Mutating a nanobody against a glutaredoxin

The target is glutaredoxin from Desulfomonile tiedjei, or possibly one domain of it.

Target sequence: MTYLFTKAGCGKCEWVKSHVDLNSVKDLTVLQLDQENTEALALLAYYECVSLSEKQLPILVSESDEVITGAGHIRKYLESNCKEN

Starting nanobody, numbered sequentially rather than by an antibody scheme: QVQLVESGGGLVQAGDSLTLSCAASGRTSIPYMMGWFRQHPGKEREFVASIPSYDRRTYYADSVKGRFTISRDDVKNMVYLQMNSLKPEDTAVYYCAALYFPDGSGRGGHDFYWGQGTQVTVSS

This is the structural model for those sequences.
């Protein structure tokens, strides 16, 4: 499972969403940090990214537990992990 | 059906220490992570500390580093939060939380459970 942590009003988050069809990415779960999403917060804690998420969004956590930041890096990762066809 | 029961809250003075405990029941497996969150009056719940089952690497919010220590006892299915050098700013309802991955990873989703909370009040 790949996790993409996002937030409303996040310009870099919107940039990624507008440049990648997220529905085409394999095993992707998009987590919104807004609206008291306590499950998203717990996953951030598990991956030790709570402090990072306060300073940088979006954050991607790969299936190999690699933490990726930066909208361009995240876009490249997502584009390389699309479903076939 | 997972149940988490917190205990150890109370009223203390600034500079005091307090230990919170959380008992997990309702599953035979241990959770992938247990943690503590807190909610200040009128604010949203925030992260305090976490401890995973497999590598035991603890993780803390910046506001509690050096003062709080999380630990767990998998034989008793317990998680503890040792709170030292308490400040009035630590006043909150403290919630225990447990994270499970049903298929042994996050791929198949996750289950997440909260306790009922225990009040900690630190007077100046």
């Amino acid at each position: 499972m790949t996790y993409l942590f996002t937030k409303a009003g996040c310009g870099k988050c919107e940039w990624v969403k507008s440049h990648v069809d997220l529905n085409s990415v394999k095993d992707l779960t998009v987590l919104q940090l807004d609206q008291e999403n306590t499950e998203a917060l717990a996953l951030l804690a598990y991956y030790e990214c709570v402090s990072l998420s306060e300073k940088q969004l979006p954050i991607l956590v790969s299936e190999s537990d690699e933490v990726i930041t930066g909208a361009g890096h995240i876009r490249k990762y997502l584009e390389s992990n699309c479903k076939e066809n | 059906q997972v149940q988490l029961v917190e205990s150890g809250g109370g009223l203390v003075q600034a500079g005091d220490s307090l230990t919170l405990s959380c008992a997990a029941s309702g599953r035979t497996s241990i959770p992938y992570m247990m943690g503590w969150f807190r909610q200040h009056p009128g604010k949203e719940r925030e992260f305090v500390a976490s401890i995973p089952s497999y590598d035991r690497r603890t993780y803390y919010a910046d506001s509690v580093k050096g003062r709080f220590t999380i630990s767990r006892d998998d034989v008793k299915n317990m998680v503890y939060l040792q709170m030292n050098s308490l400040k009035p700013e630590d006043t909150a309802v403290y919630y225990c939380a447990a994270l499970y991955f049903p298929d042994g990873s996050g791929r198949g989703g996750h289950d997440f459970y909260w306790g009922q909370g225990t009040q900690v009040t630190v007077s100046s």

All structures, and all verdicts on whether a mutation strengthened, weakened or maintained binding, were computed rather than measured.

The first candidate, Y32D in CDR1, was a better predicted binder than the starting nanobody. The start could not be placed reliably on the target, whereas the mutant could, with Asp32 just grazing target Tyr46. So faint a contact does not explain the gain. This candidate became the parent, the best design so far and the basis for further mutations.

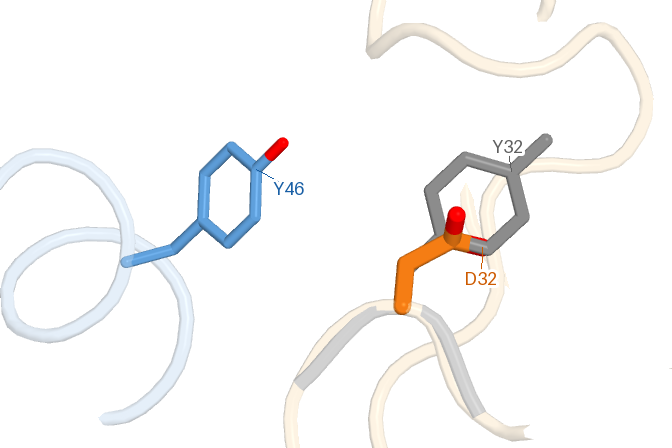
Y32D beside target Tyr46, with the old side chain gray, the new one orange and target residues blue. These views use one predicted model apiece and draw its polar contacts as dashes; some don't hold up in repeat predictions, and the text doesn't count them.

Y59I/G106F was predicted to be strongly deleterious, leaving no dependable binding mode. In CDR2, Tyr59 had rested against target Ala45, Glu48 and Val50 and hydrogen-bonded to the backbone of Val50 and Ser51, which an isoleucine side chain cannot do. In CDR3, phenylalanine added bulk where Gly106 had skimmed target Met1, Tyr3 and Tyr47. Either change could be responsible.

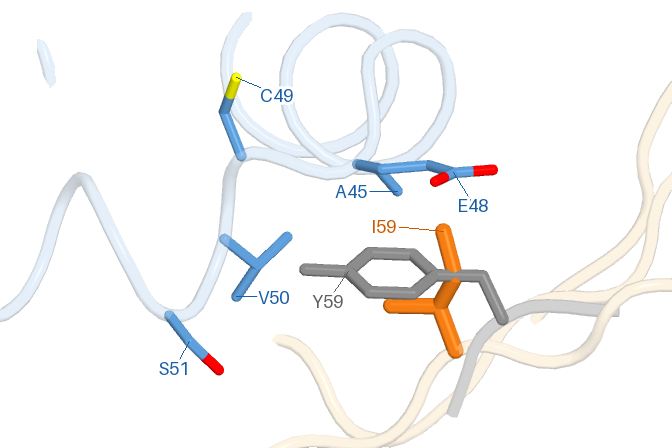
Y59I with target Ala45, Glu48, Cys49, Val50 and Ser51.

With F101Y in CDR3, the modelled interaction got weaker. Phe101 had lain against Leu43 and Tyr46 on a target helix, but tyrosine only brushed target Tyr46, Tyr47 and Asp65. The nanobody's Arg45 and Arg107 also lost hydrogen bonds. The added hydroxyl probably suited this hydrophobic patch poorly.

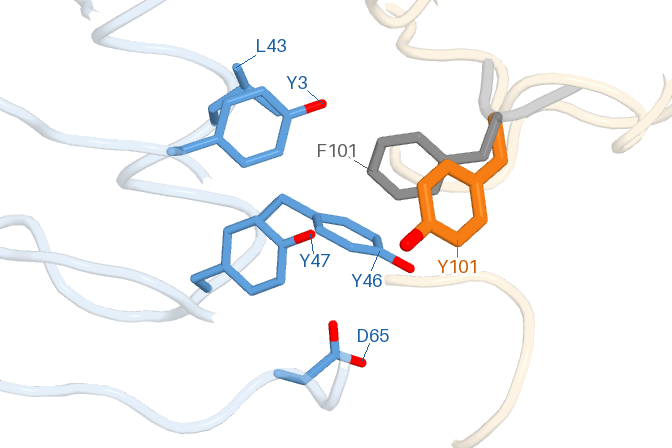
F101Y with target Tyr3, Leu43, Tyr46, Tyr47 and Asp65.

D103S/G104Y was predicted to be neutral, and the parent was kept. Neither CDR3 position engaged the target consistently before or after, which may be why removing a charge and adding a ring mattered little. Hydrogen bonds from the nanobody's Arg45 and Arg107 disappeared without an evident penalty.

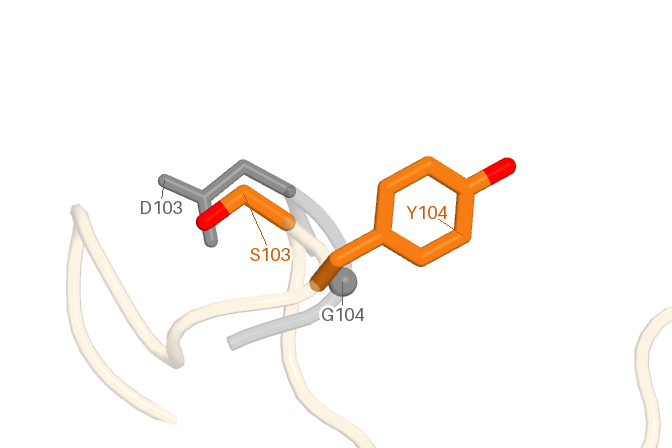
D103S/G104Y, with no target residue near enough to draw.

M33L/F112V was expected to help and became the parent. In CDR1, Leu33 kept methionine's contacts with target Ala45 and Tyr46 but not Ala42. In CDR3, the smaller Val112 kept target Glu39 and Ala42 while giving up Thr38. Framework Trp114 now touched and hydrogen-bonded to that threonine, which the nanobody's Phe37 and Arg45 released, and Tyr59 gained a bond to the backbone of target Glu48. The pair may have let the nanobody settle differently against the helix, but neither mutation can be credited alone.

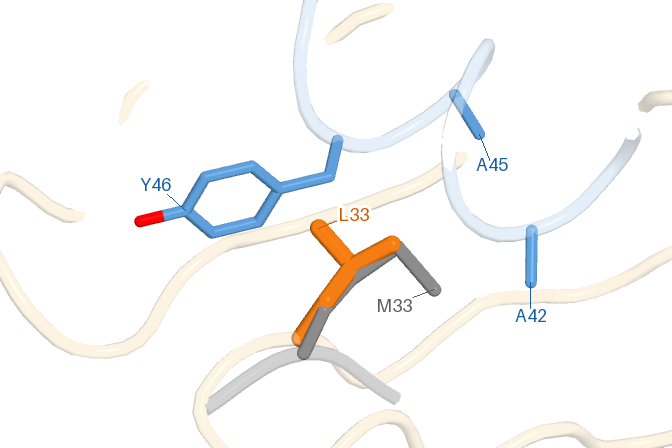
M33L with target Ala42, Ala45 and Tyr46.

F101A gave a poorer predicted binder. Alanine lost the ring's contacts with target Leu43 and Tyr46, and a new contact between the nanobody's Asp32 and target Tyr46 did not compensate. Nearby, the nanobody's His110 lost its hydrogen bond to target Glu39. Together with F101Y, this suggested that the patch needs a side chain both large and nonpolar.

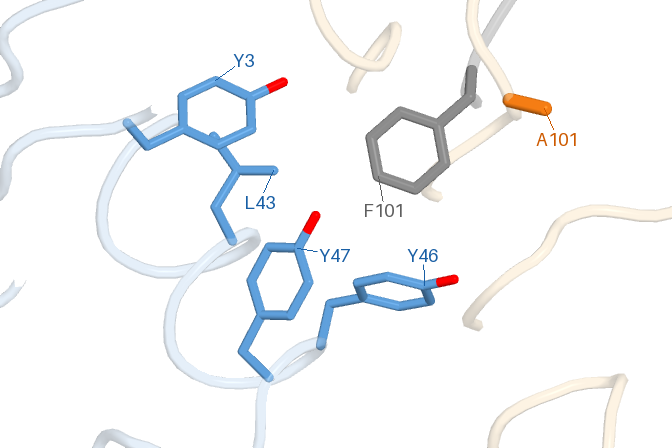
F101A with target Tyr3, Leu43, Tyr46 and Tyr47.

L33W left predicted binding about the same and was not retained. Tryptophan met target Ala45 and Tyr46 just as leucine had. Elsewhere, the nanobody's Arg45 gained a contact while its Glu44 and Tyr59 lost some. Position 33 apparently had room for a larger hydrophobic group but drew no benefit from it.

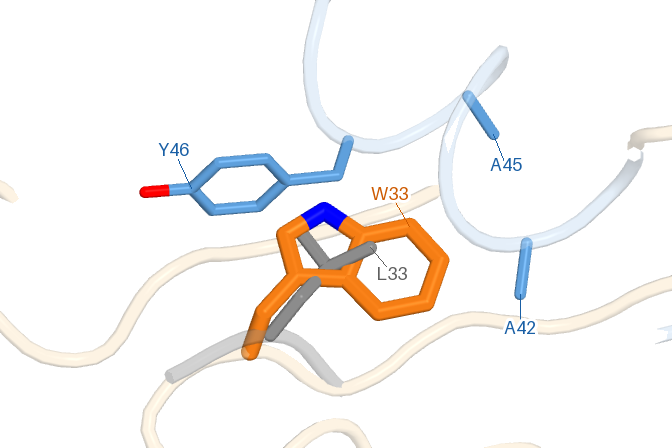
L33W with target Ala42, Ala45 and Tyr46.

The modelled interaction became far weaker with L99I/H110Q, and no trustworthy complex emerged. Both positions lie in CDR3. Leu99 had shared target Leu43 and Tyr46 with Phe101, while His110 had hydrogen-bonded to target Tyr3 and Glu39 and nestled against both and Leu43. Isoleucine branches closer to the backbone, and glutamine can hydrogen-bond but lacks a flat ring, so either might have spoiled the fit.

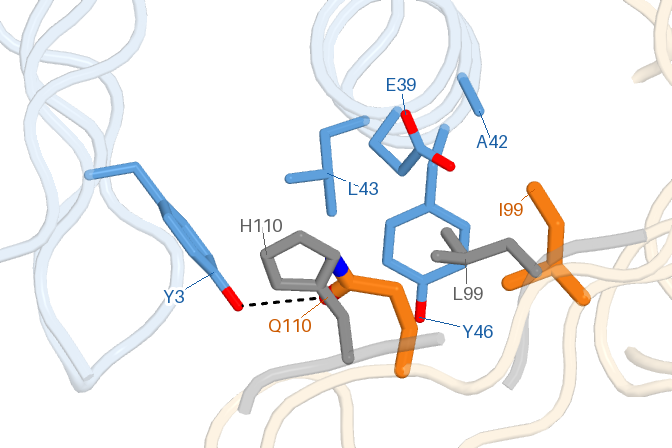
L99I/H110Q with target Tyr3, Glu39, Ala42, Leu43 and Tyr46.

F101E was expected to hurt badly, and the nanobody could no longer be placed with confidence. A carboxylate replaced the ring that had covered target Leu43 and Tyr46. Burying a charge there would be costly, a plausible reason why glutamate fared worse than either alanine or tyrosine.

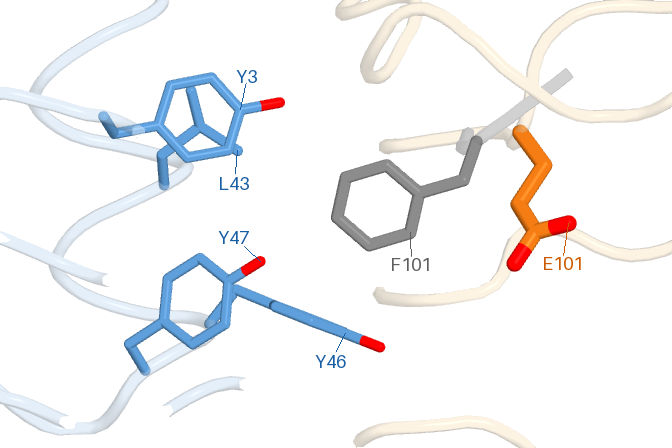
F101E with target Tyr3, Leu43, Tyr46 and Tyr47.

S50Q/Y54D in CDR2 was predicted to be deleterious. Gln50 hydrogen-bonded to the backbone of target Ala45, which serine had hardly reached, but Asp54 lost tyrosine's contact with target Tyr46. The nanobody's Leu33 and Tyr59 also came away from target Ala45. A new hydrogen bond may not repay the disturbance of nonpolar contacts around it.

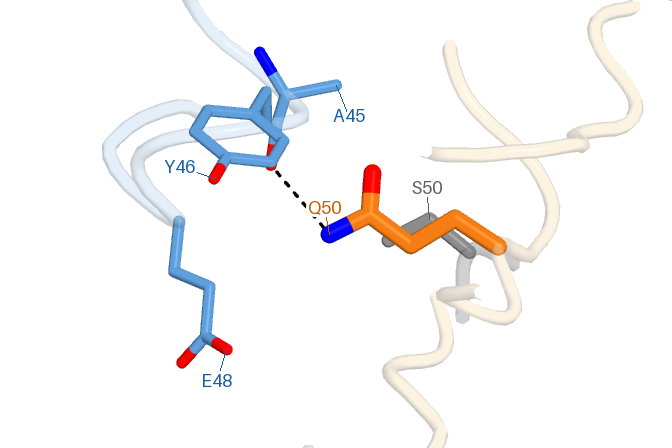
S50Q with target Ala45, Tyr46 and Glu48.

R57H/H110Q was a much poorer predicted binder, with no reliable placement. Arg57 in CDR2 had only grazed target Glu48, whereas His110 had been well connected to target Tyr3, Glu39 and Leu43. Both candidates carrying H110Q had now lost their binding mode, casting suspicion on the loss of histidine, although that mutation was never tested alone.

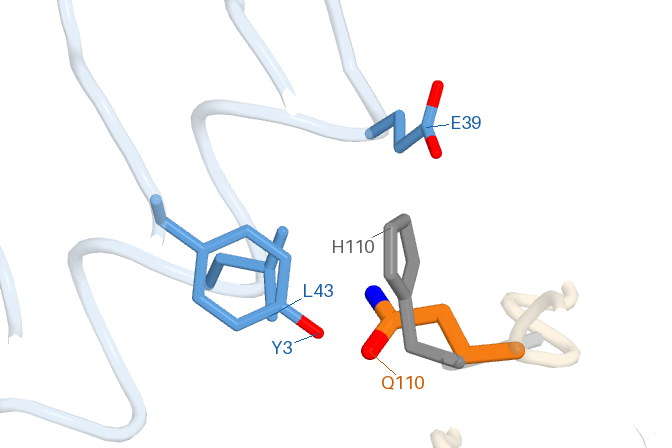
H110Q overlaid on the parent's pose, with target Tyr3, Glu39 and Leu43.

For S50E/Y59P, the modelled interaction weakened sharply and the arrangement of the complex became uncertain. Proline removed the tyrosine that had covered target Ala45, Glu48 and Val50 and bonded to the backbone of the latter two. Glu50 introduced a charge beside target Ala45, where it might also be repelled by target Glu48. The two effects could not be separated.

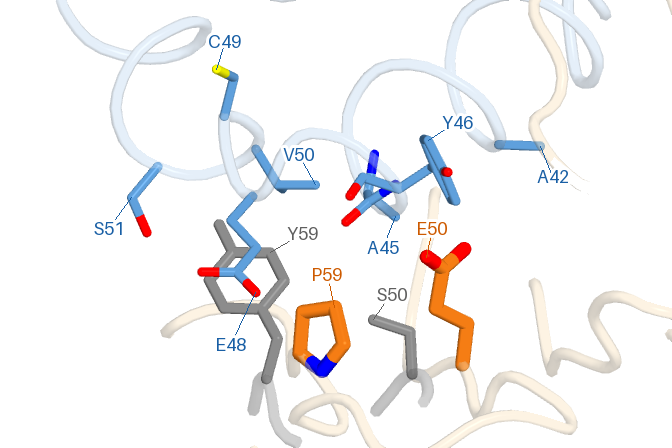
S50E/Y59P with target Ala42, Ala45, Tyr46 and Glu48 through Ser51.

T58P/D103S was predicted to be beneficial and was carried forward. Neither position 58 in CDR2 nor 103 in CDR3 had a lasting target contact before or after, so the contacts do not explain the result. Proline might steady the backbone next to the nanobody's Tyr59, but this is conjecture, and D103S had previously appeared only in a pair.

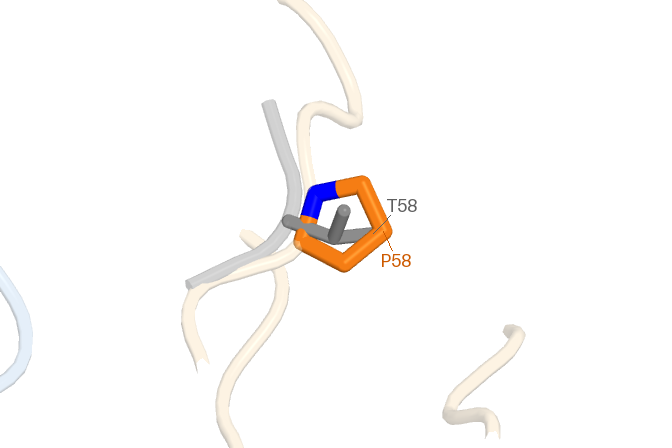
T58P, with no target residue close enough to show.

S50G/V112A was expected to hurt considerably. Gly50 gave up serine's light touch on target Ala45, and Ala112 lost target Glu39 and scarcely reached Ala42. The salt bridge from framework Arg45 to target Glu36 also vanished. Although a smaller residue at 112 had been part of an earlier gain, shrinking both these side chains may have left the interface underfilled.

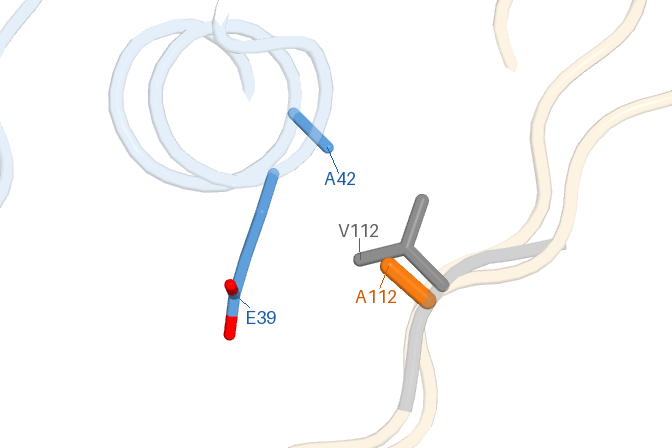
V112A with target Glu39 and Ala42.

Y54G/G106S made the modelled interaction stronger and supplied the next parent. By this stage Tyr54 had no persistent target contact, and neither did the glycine replacing it. Where Gly106 had only skimmed the surface, Ser106 lay against target Tyr3 and bonded to the backbone of target Met1 through both its hydroxyl and its own backbone, while the nanobody's Arg107 lost its bond there. In CDR2, Arg56 gained a salt bridge to target Glu48 and a hydrogen bond to the backbone of target Tyr46. Both new sets of polar contacts may have contributed.

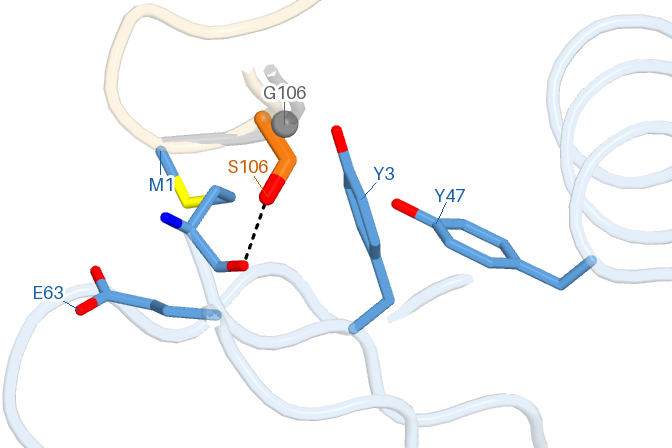
G106S with target Met1, Tyr3, Tyr47 and Glu63.

L33F/S106K yielded a poorer predicted binder. Phe33 kept leucine's contacts with target Ala45 and Tyr46. Lys106 touched target Met1 and Tyr3, bonded to the backbone of target Ser62 and Glu63 and formed a salt bridge with target Asp65, but it lacked serine's hydrogen bonds to Met1. The nanobody's Tyr59 and Val112 also lost contacts. Since tryptophan had been tolerated at 33, lysine is the likelier cause, though this was not isolated.

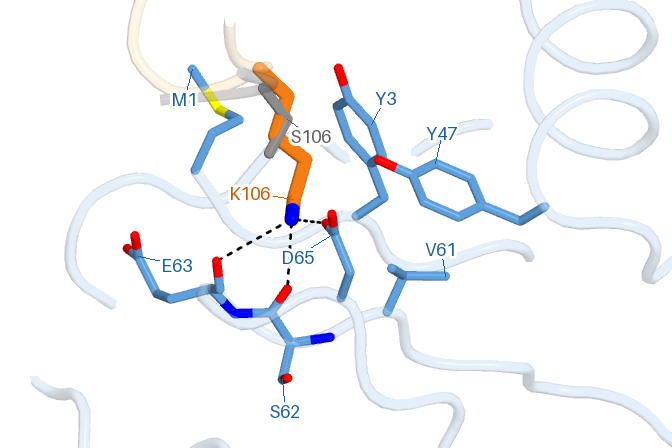
S106K with target Met1, Tyr3, Tyr47, Val61, Ser62, Glu63 and Asp65.

P52F/Y59M was predicted to be highly deleterious and produced no convincing complex. Phenylalanine put a large ring in CDR2 where Pro52 had only brushed target Tyr46. Methionine preserved hydrophobic character at 59, but offered neither the ring that had covered target Ala45, Glu48 and Val50 nor the hydroxyl for the Val50 backbone. Every replacement of Tyr59 had fared very badly, though always alongside another mutation.

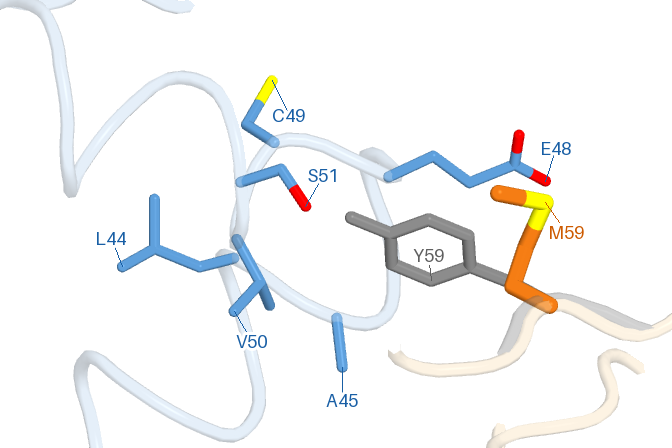
Y59M overlaid on the parent's pose, with target Leu44, Ala45 and Glu48 through Ser51.

With S105Y in CDR3, predicted binding weakened. Neither serine nor tyrosine held the target directly, but the neighboring Ser106 lost its hydrogen bonds to target Met1, and extra contacts from the nanobody's Arg56 to target Tyr46 did not make up for it. The bulky ring probably altered the loop's shape.

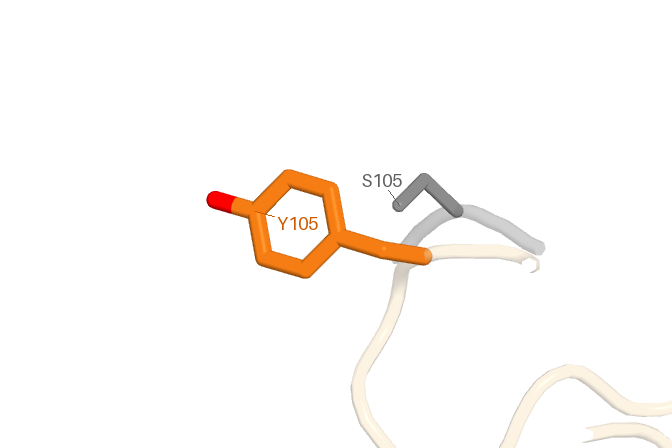
S105Y, with no target residue within drawing range.

The best design overall carried Y32D/M33L/Y54G/T58P/D103S/G106S/F112V. It was a far better predicted binder than the start, with a confidently modelled interface.

Final sequence: QVQLVESGGGLVQAGDSLTLSCAASGRTSIPDLMGWFRQHPGKEREFVASIPSGDRRPYYADSVKGRFTISRDDVKNMVYLQMNSLKPEDTAVYYCAALYFPSGSSRGGHDVYWGQGTQVTVSS

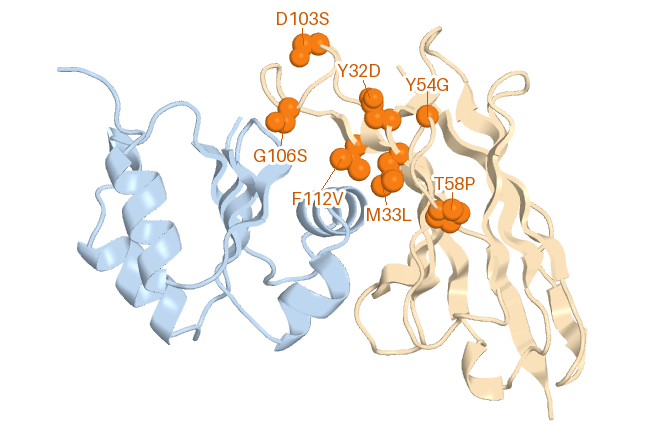
The final complex, with the target pale blue, the nanobody pale orange and side chains that differ from the start as orange spheres.

Against this target, the predictions favor hydrophobic coverage of the helical surface around Leu43, Ala45, Tyr46 and Val50. On the nanobody, that means phenylalanine at 101, where smaller, more polar and charged replacements all did worse, supported by Leu99 and a hydrophobic residue at 33 that need be no larger than leucine. Valine at 112 and framework Phe37, Phe47 and Trp114 extend the coverage. They also favor keeping Tyr59 and His110, whose rings combine close contact with hydrogen bonding, although that evidence comes from paired mutations.

Around this core, the predictions favor a small hydroxyl-bearing residue at 106 for the backbone of target Met1, and the final model pairs the nanobody's Arg45, Arg56 and Arg107 with target Glu36, Glu48 and Glu63, respectively. They argue against a charge at 101, a bulky ring at 105 and, less certainly, large residues at 106, trimming 112 to alanine or replacing Ser50. An added hydrogen bond or salt bridge was not enough to improve predicted binding when established contacts were lost along with it.